Designing a minibinder against shikimate kinase

A methionine on a glycine-rich loop marked the binding site on the target, shikimate kinase from a Marinimicrobia bacterium. The binder was a 71-residue protein that made most of its contacts through its second helix. All structures and outcomes here came from computational prediction, not measurement.

Target sequence: MNIYLIGMMGSGKSTVGKILSKKLEIPFLDIDHYIEVKAHKTISEIFTEDGESRFRQLESEVLETIENSNVVAACGGGIVLNQTNRNQLASSGKVIFLDTSIPVLAKRLQSVIDRPLLGGKEVENELSRLWADRENLYKDTCHFSVNTNQSTAEEVAINIYNQIN

Starting binder: HKLSPELEKAMKKEIKEVAKILDEVKEEYEANPKSEKFKDFDEPDFYQNINDLYEFYYLYYVRKYQEIAKQ

The two are predicted to dock like this:
Amino acid sequence: MNIYLIGMMGSGKSTVGKILSKKLEIPFLDIDHYIEVKAHKTISEIFTEDGESRFRQLESEVLETIENSNVVAACGGGIVLNQTNRNQLASSGKVIFLDTSIPVLAKRLQSVIDRPLLGGKEVENELSRLWADRENLYKDTCHFSVNTNQSTAEEVAINIYNQIN
Amino acid sequence: HKLSPELEKAMKKEIKEVAKILDEVKEEYEANPKSEKFKDFDEPDFYQNINDLYEFYYLYYVRKYQEIAKQ
């Protein structure tokens, strides 16, 4: 049975997932990295050359490939947008939602986006827009959620570990 | 709503420009992951966040141009 971590970008899915995988003594998998291996293309190339529909198809293919595994998997922020992906997550593992507020997400992403792409307010507004589209999908797909706003990745991973053992 | 060829070209240009900027940020990290700019990131979160930003900006520009096409 897999353990899937879902949530918005900046919620700490991969760091929490790596810590949790060590506590459970099972492998850690980053879904986006496996997509790159499977596609022989970077995430950048997939979006610029092929677009979102192809990216979602690749996500579905990776989820099918690992469905009978026993790993902790960190999922991309938009994985819940596709109903096939939501069904596959729920049928092949336990799904944990890392619930992080928009202001905290925006702050965590600041150093990655310090170039003048979009202003910080516009980024926060777009995160709010994405959250409005995804909030119910995360909550309906997950088996349980963990609030991360004032917790370290270690504290979040311990919380998850205690709930699943 | 389908975009005109002119709008589609403009949209794809903006998406490629943002992707190039994000590629450069990734290269900066790989060259010096312990720099002051990146010292608070754990490596798994940096790569996951950058990958999610490619999607974030792709969707942002698709939405922007669809709104322009409706005017």

Each design was built on and compared with the reference, the best design so far. Replacements always refer to the binder.

1. E24Q, L53N and E55D changed both helices. Glu24 had paired with target Arg115, Leu53 had touched target Met9, Val112 and Ile113, and Glu55 had bridged to target Arg56 and Arg134. The design outperformed the start in silico and became the reference. Those salt bridges vanished, but Asn53 hydrogen-bonded to the backbone of target Leu109, which may have compensated.

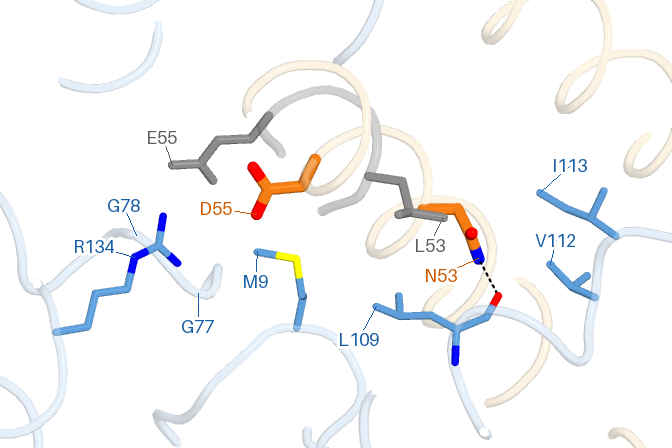
E55D and L53N, old side chains gray and new ones orange, with target Met9, Leu109 and Arg134 in blue. These views use one predicted model apiece and draw its polar contacts as dashes; a bond that most other predictions lack is treated as absent in the text.

2. I50M and D52V replaced Ile50, beside target Val112, and Asp52, which touched target Met9 and hydrogen-bonded to the Gly10 backbone. The modelled interaction got much weaker. Both new side chains kept the packing, but valine has no polar group, making the lost hydrogen bond a likely cause.

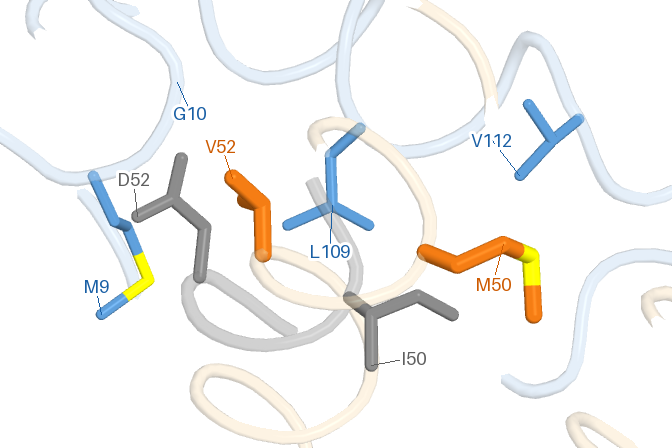
D52V and I50M near target Met9, Gly10 and Val112.

3. D52Y and R63Q altered the same aspartate and Arg63, the salt-bridge partner of target Glu126. The calculation disfavored the pair. Tyr52 reached target Leu105, Arg108 and Leu109, while Gln63 touched only target Arg129. Broader packing apparently did not repay the missing Gly10 bond and salt bridge.

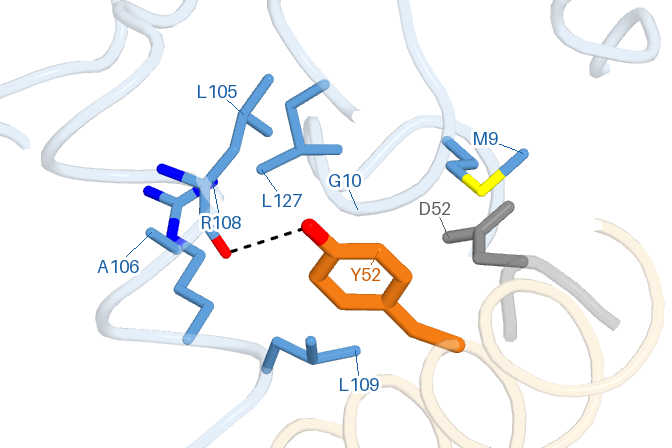
D52Y among target Gly10, Leu105, Arg108 and Leu109.

4. F41V and F56R exchanged two rings: Phe41, in the binder's loop against target Ser111 and Val112, and Phe56, nestled among target Met9, Leu109, Val123 and Leu127. This was predicted to impair binding. Arg56 of the binder paired with target Glu126, Val41 made little contact, and the binder shifted. A charge probably suited that greasy pocket poorly.

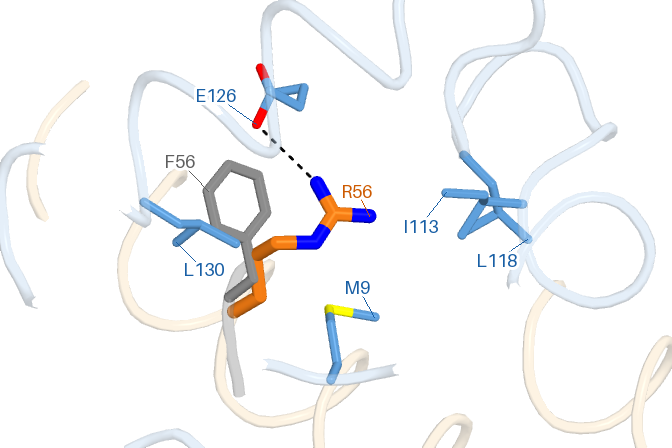
F56R near target Met9, Glu126 and Leu130, with the old binder overlaid on the new pose.

5. V18T changed a first-helix contact with target Leu117, and D55E lengthened an aspartate that only grazed target Met9 and Gly77. The modelled interaction got stronger, and both were carried forward. Thr18 still touched target Leu117, while the restored Glu55 reached target Phe47 and formed a salt bridge with target Arg56. Its extra methylene plausibly supplied the reach.

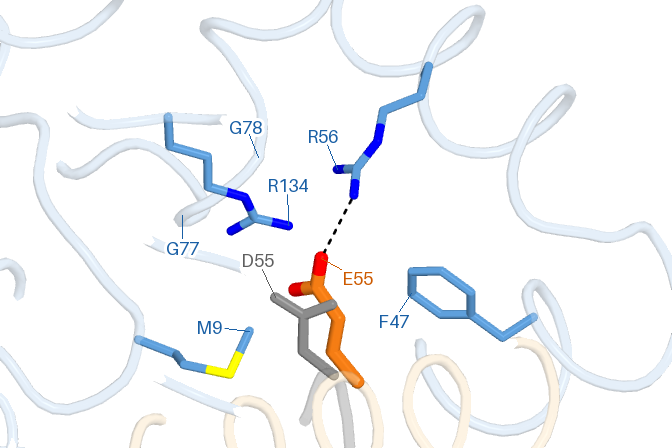
D55E with target Met9, Phe47 and Arg56.

6. K37R, N49S and D52T came together. Lys37 had paired with target Asp114, while Asn49 and Asp52 had bonded to the target backbone at Arg108 and Gly10. The design underperformed in silico. Arg37 kept the salt bridge, but Ser49 and Thr52 lost those backbone bonds, perhaps because their hydroxyls fell short.

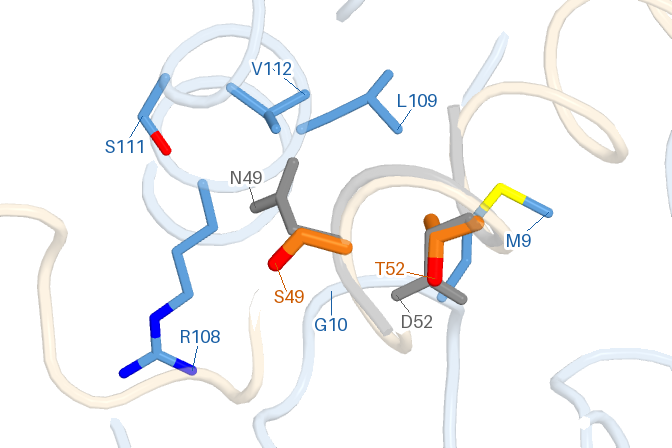
D52T and N49S near target Gly10, Arg108 and Val112.

7. F56R, Y58Q and Y60Q replaced the pocket phenylalanine, Tyr58 against target Phe47, and Tyr60, which touched target Leu118 and hydrogen-bonded to Glu122. The calculation strongly disfavored them. Gln58 retained its contact, but the arginine scarcely engaged the pocket and Gln60 touched only target Glu126. Lost aromatic packing was a likely cost.

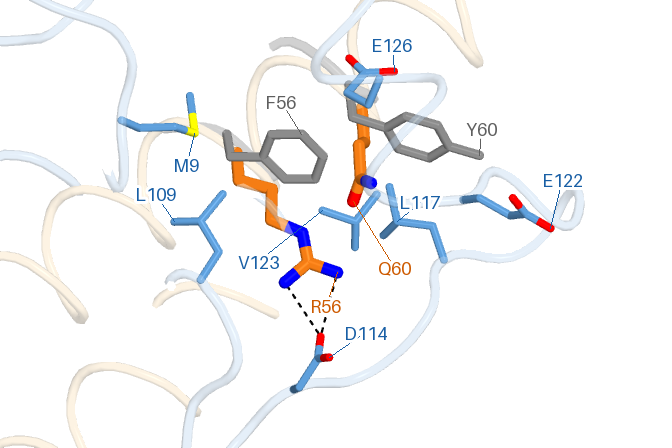
F56R and Y60Q with target Met9, Glu122, Val123 and Glu126.

8. E43L and E55M changed Glu43, which had no stable partner, and Glu55, paired with target Arg56. Predicted binding was about the same, so the reference stayed. Leu43 met target Thr15 and Arg108, and Met55 lay against target Ile43, Phe47 and Phe55. New packing may have balanced the lost salt bridge.

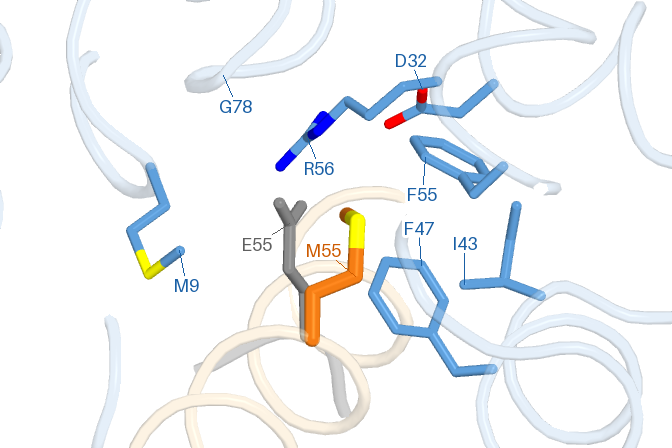
E55M among target Ile43, Phe47, Phe55 and Arg56.

9. Q48M, D52P and Y54F altered Gln48 and Asp52, bonded to the target backbone at Ser14 and Gly10, and Tyr54, resting on target Ile43 and Ser44. The design underperformed by a wide margin in silico. The binder moved, Met48 ended up at target Val112, and Pro52 made no lasting contact. Proline may have strained the helix, compounding the loss of polar anchors.

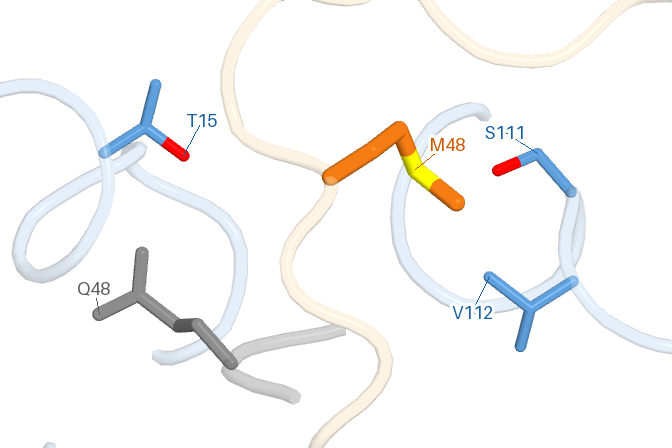
Q48M near target Thr15, Ser111 and Val112, with the old binder overlaid on the new pose.

10. F56K and Y57M replaced the pocket ring and its neighbor, which covered target Leu117 and Leu118. The modelled interaction weakened. Lys56 touched target Met9, Glu126 and Leu130 but missed the rest of the pocket, and Met57 found no steady partner. Both hydrophobic patches were probably less well covered.

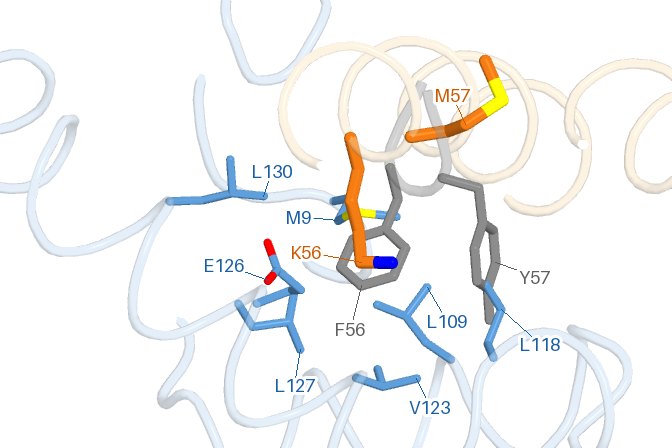
F56K and Y57M near target Met9, Leu118, Glu126 and Leu130.

11. D42S changed a loop residue with no regular contact, and N49L replaced the asparagine that touched target Val112 and bonded to the Arg108 backbone. The pair was predicted to improve binding and became the reference. Leu49 lay against both target residues, while Ser42 merely brushed target Thr15. Nonpolar packing may have outweighed the hydrogen bond, though neither replacement was tested alone.

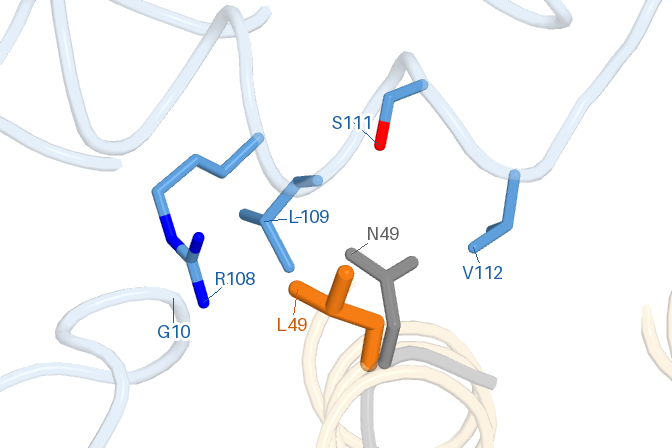
N49L beside target Arg108 and Val112.

12. P44D and Q48E changed Pro44, against target Ser14, and Gln48, now bonded to the backbone of target Lys13 and Ser14. The calculation had no clear preference, and neither was kept. Asp44 paired with target Lys18. Glu48 preserved the backbone bonds, suggesting that a similarly shaped acceptor could serve.

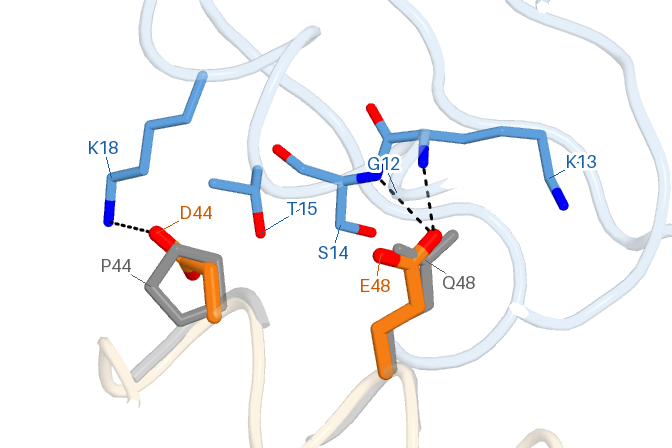
Q48E and P44D with target Lys13, Ser14 and Lys18.

13. K26E and Y54I replaced Lys26, which skimmed target Glu36 and Thr42, and the tyrosine on target Ile43 and Ser44. The design roughly matched the reference in silico and was not retained. Glu26 had no stable contact, while Ile54 kept the tyrosine's partners and added target Phe47, so a ring seemed unnecessary there.

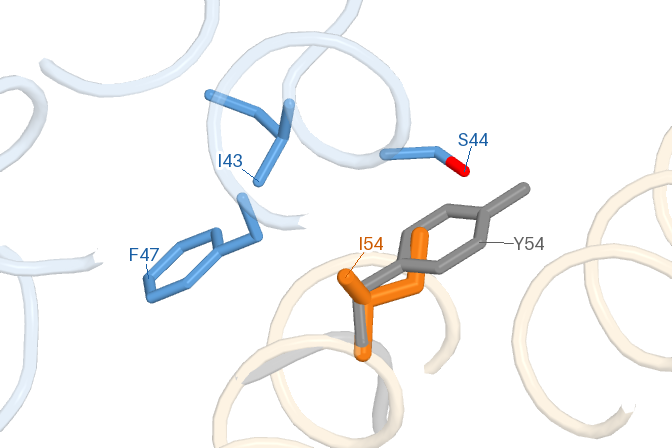
Y54I against target Ile43, Ser44 and Phe47.

14. D52L and R63D changed the aspartate bonded to target Gly10 and the arginine paired with target Glu126. They were predicted to impair binding severely. Leu52 kept only its contact with target Met9, and Asp63 faced Glu126 with a like charge. Repulsion probably added to the cost of the missing hydrogen bond.

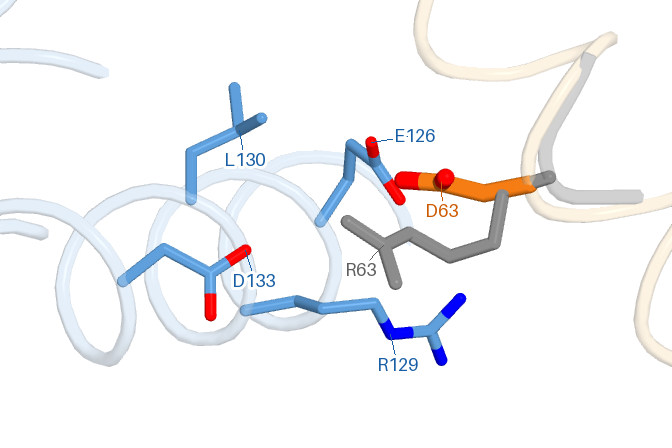
R63D near target Glu126 and Arg129.

15. P44N and Q48W altered the proline beside target Ser14 and the glutamine bonded to the backbone there. The calculation disfavored this design. Asn44 touched target Lys18, and Trp48 spread over target Gly10, Gly12, Ser14 and Thr15 without those bonds, likely because tryptophan lacks glutamine's accepting oxygen.

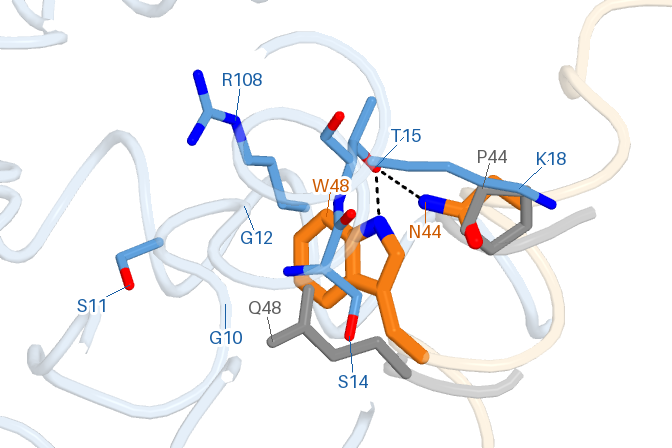
Q48W and P44N along target Gly12, Ser14, Thr15 and Lys18.

16. S42R and D52P replaced the serine grazing target Thr15 and the aspartate at target Gly10. The modelled interaction became far weaker. Arg42 had no lasting partner, and Pro52 touched only target Met9. Gln48 also lost its bond to target Lys13, consistent with proline disturbing the preceding helical turn.

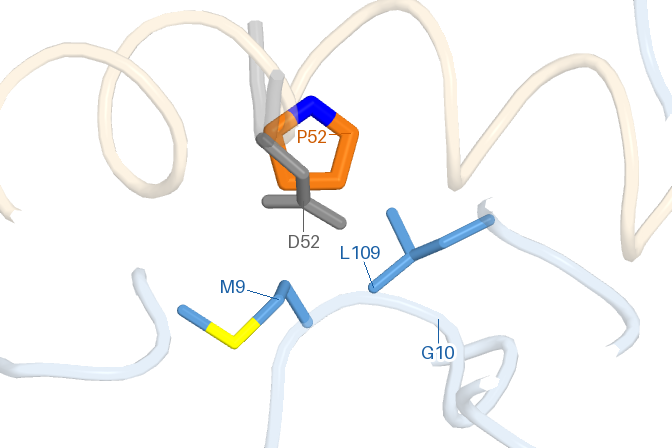
D52P with target Met9, Gly10 and Leu109.

17. K37R and S42D both lay in the binder's loop, where Lys37 paired with target Asp114 and Ser42 brushed target Thr15. Predicted binding hardly changed, and the reference stood. Arg37 added a backbone bond to target Val112 and Asp42 stayed peripheral. Keeping the salt bridge may have been enough.

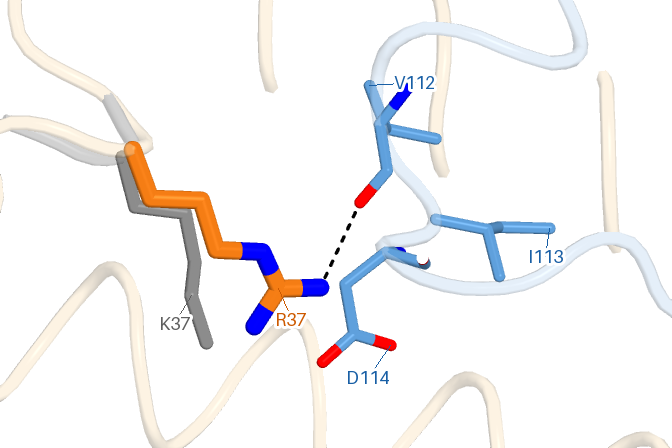
K37R beside target Val112 and Asp114.

18. F46N and E55H replaced a ring on target Val112 and the glutamate paired with target Arg56. In silico, the design underperformed. Asn46 still touched target Val112, while His55 bonded to target Asp32 and packed much as Met55 had. Since the methionine design had tolerated losing the salt bridge, the smaller residue at 46 or histidine's polarity may have mattered.

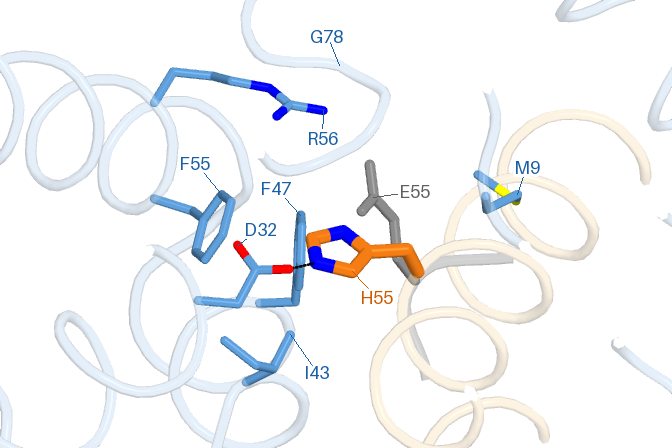
E55H among target Asp32, Ile43, Phe47 and Phe55.

19. F56I and L59H changed the pocket phenylalanine and Leu59, which touched target Glu52. The pair was predicted to impair binding. Ile56 kept target Glu126 and Leu127 but lost Met9, Leu109 and Val123, while His59 met target Leu130. Isoleucine was hydrophobic but probably too short to span the pocket.

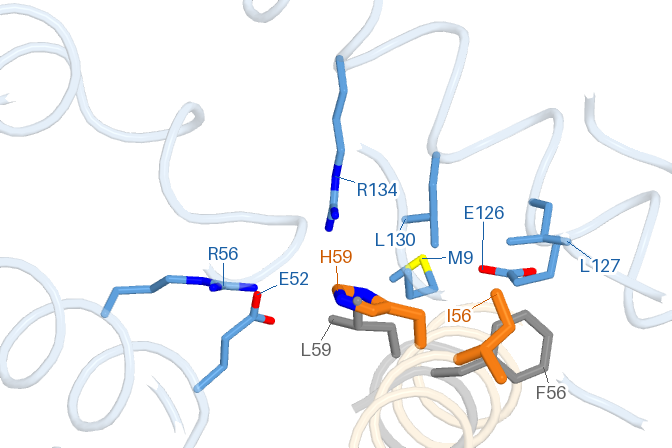
F56I and L59H near target Met9, Glu52, Leu127 and Leu130.

The best design overall was design 11, carrying V18T, E24Q, D42S, N49L and L53N. It far outperformed the start in silico, and its interface was predicted with confidence.

Final binder: HKLSPELEKAMKKEIKETAKILDQVKEEYEANPKSEKFKDFSEPDFYQLINDNYEFYYLYYVRKYQEIAKQ

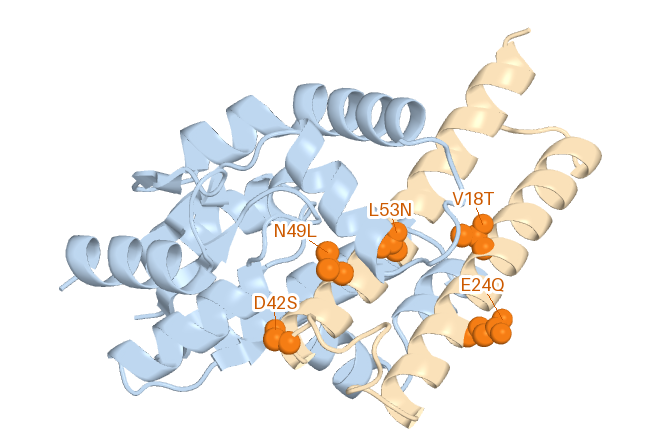
The final complex, with the target pale blue, the binder pale orange and side chains that differ from the start as orange spheres.

The predictions favored a second helix that combined polar anchors with hydrophobic packing, although replacements always came in groups, so individual roles remained inferences. Binder position 52 was best as aspartate, bonded to the target's glycine-rich loop, and 48 as glutamine or glutamate, bonded to the backbone just beyond it. Position 56 was best as phenylalanine, spanning the pocket beside target Met9. Leu49, Asn53 and Glu55 arrived in favored designs, alongside the existing Tyr57, Tyr60 and Arg63, while position 37 accepted either lysine or arginine and 54 either tyrosine or isoleucine.

The calculation disfavored designs with proline or other uncharged residues at 52, methionine or tryptophan at 48, a positive charge or a shorter side chain at 56, or an acid at 63 facing target Glu126.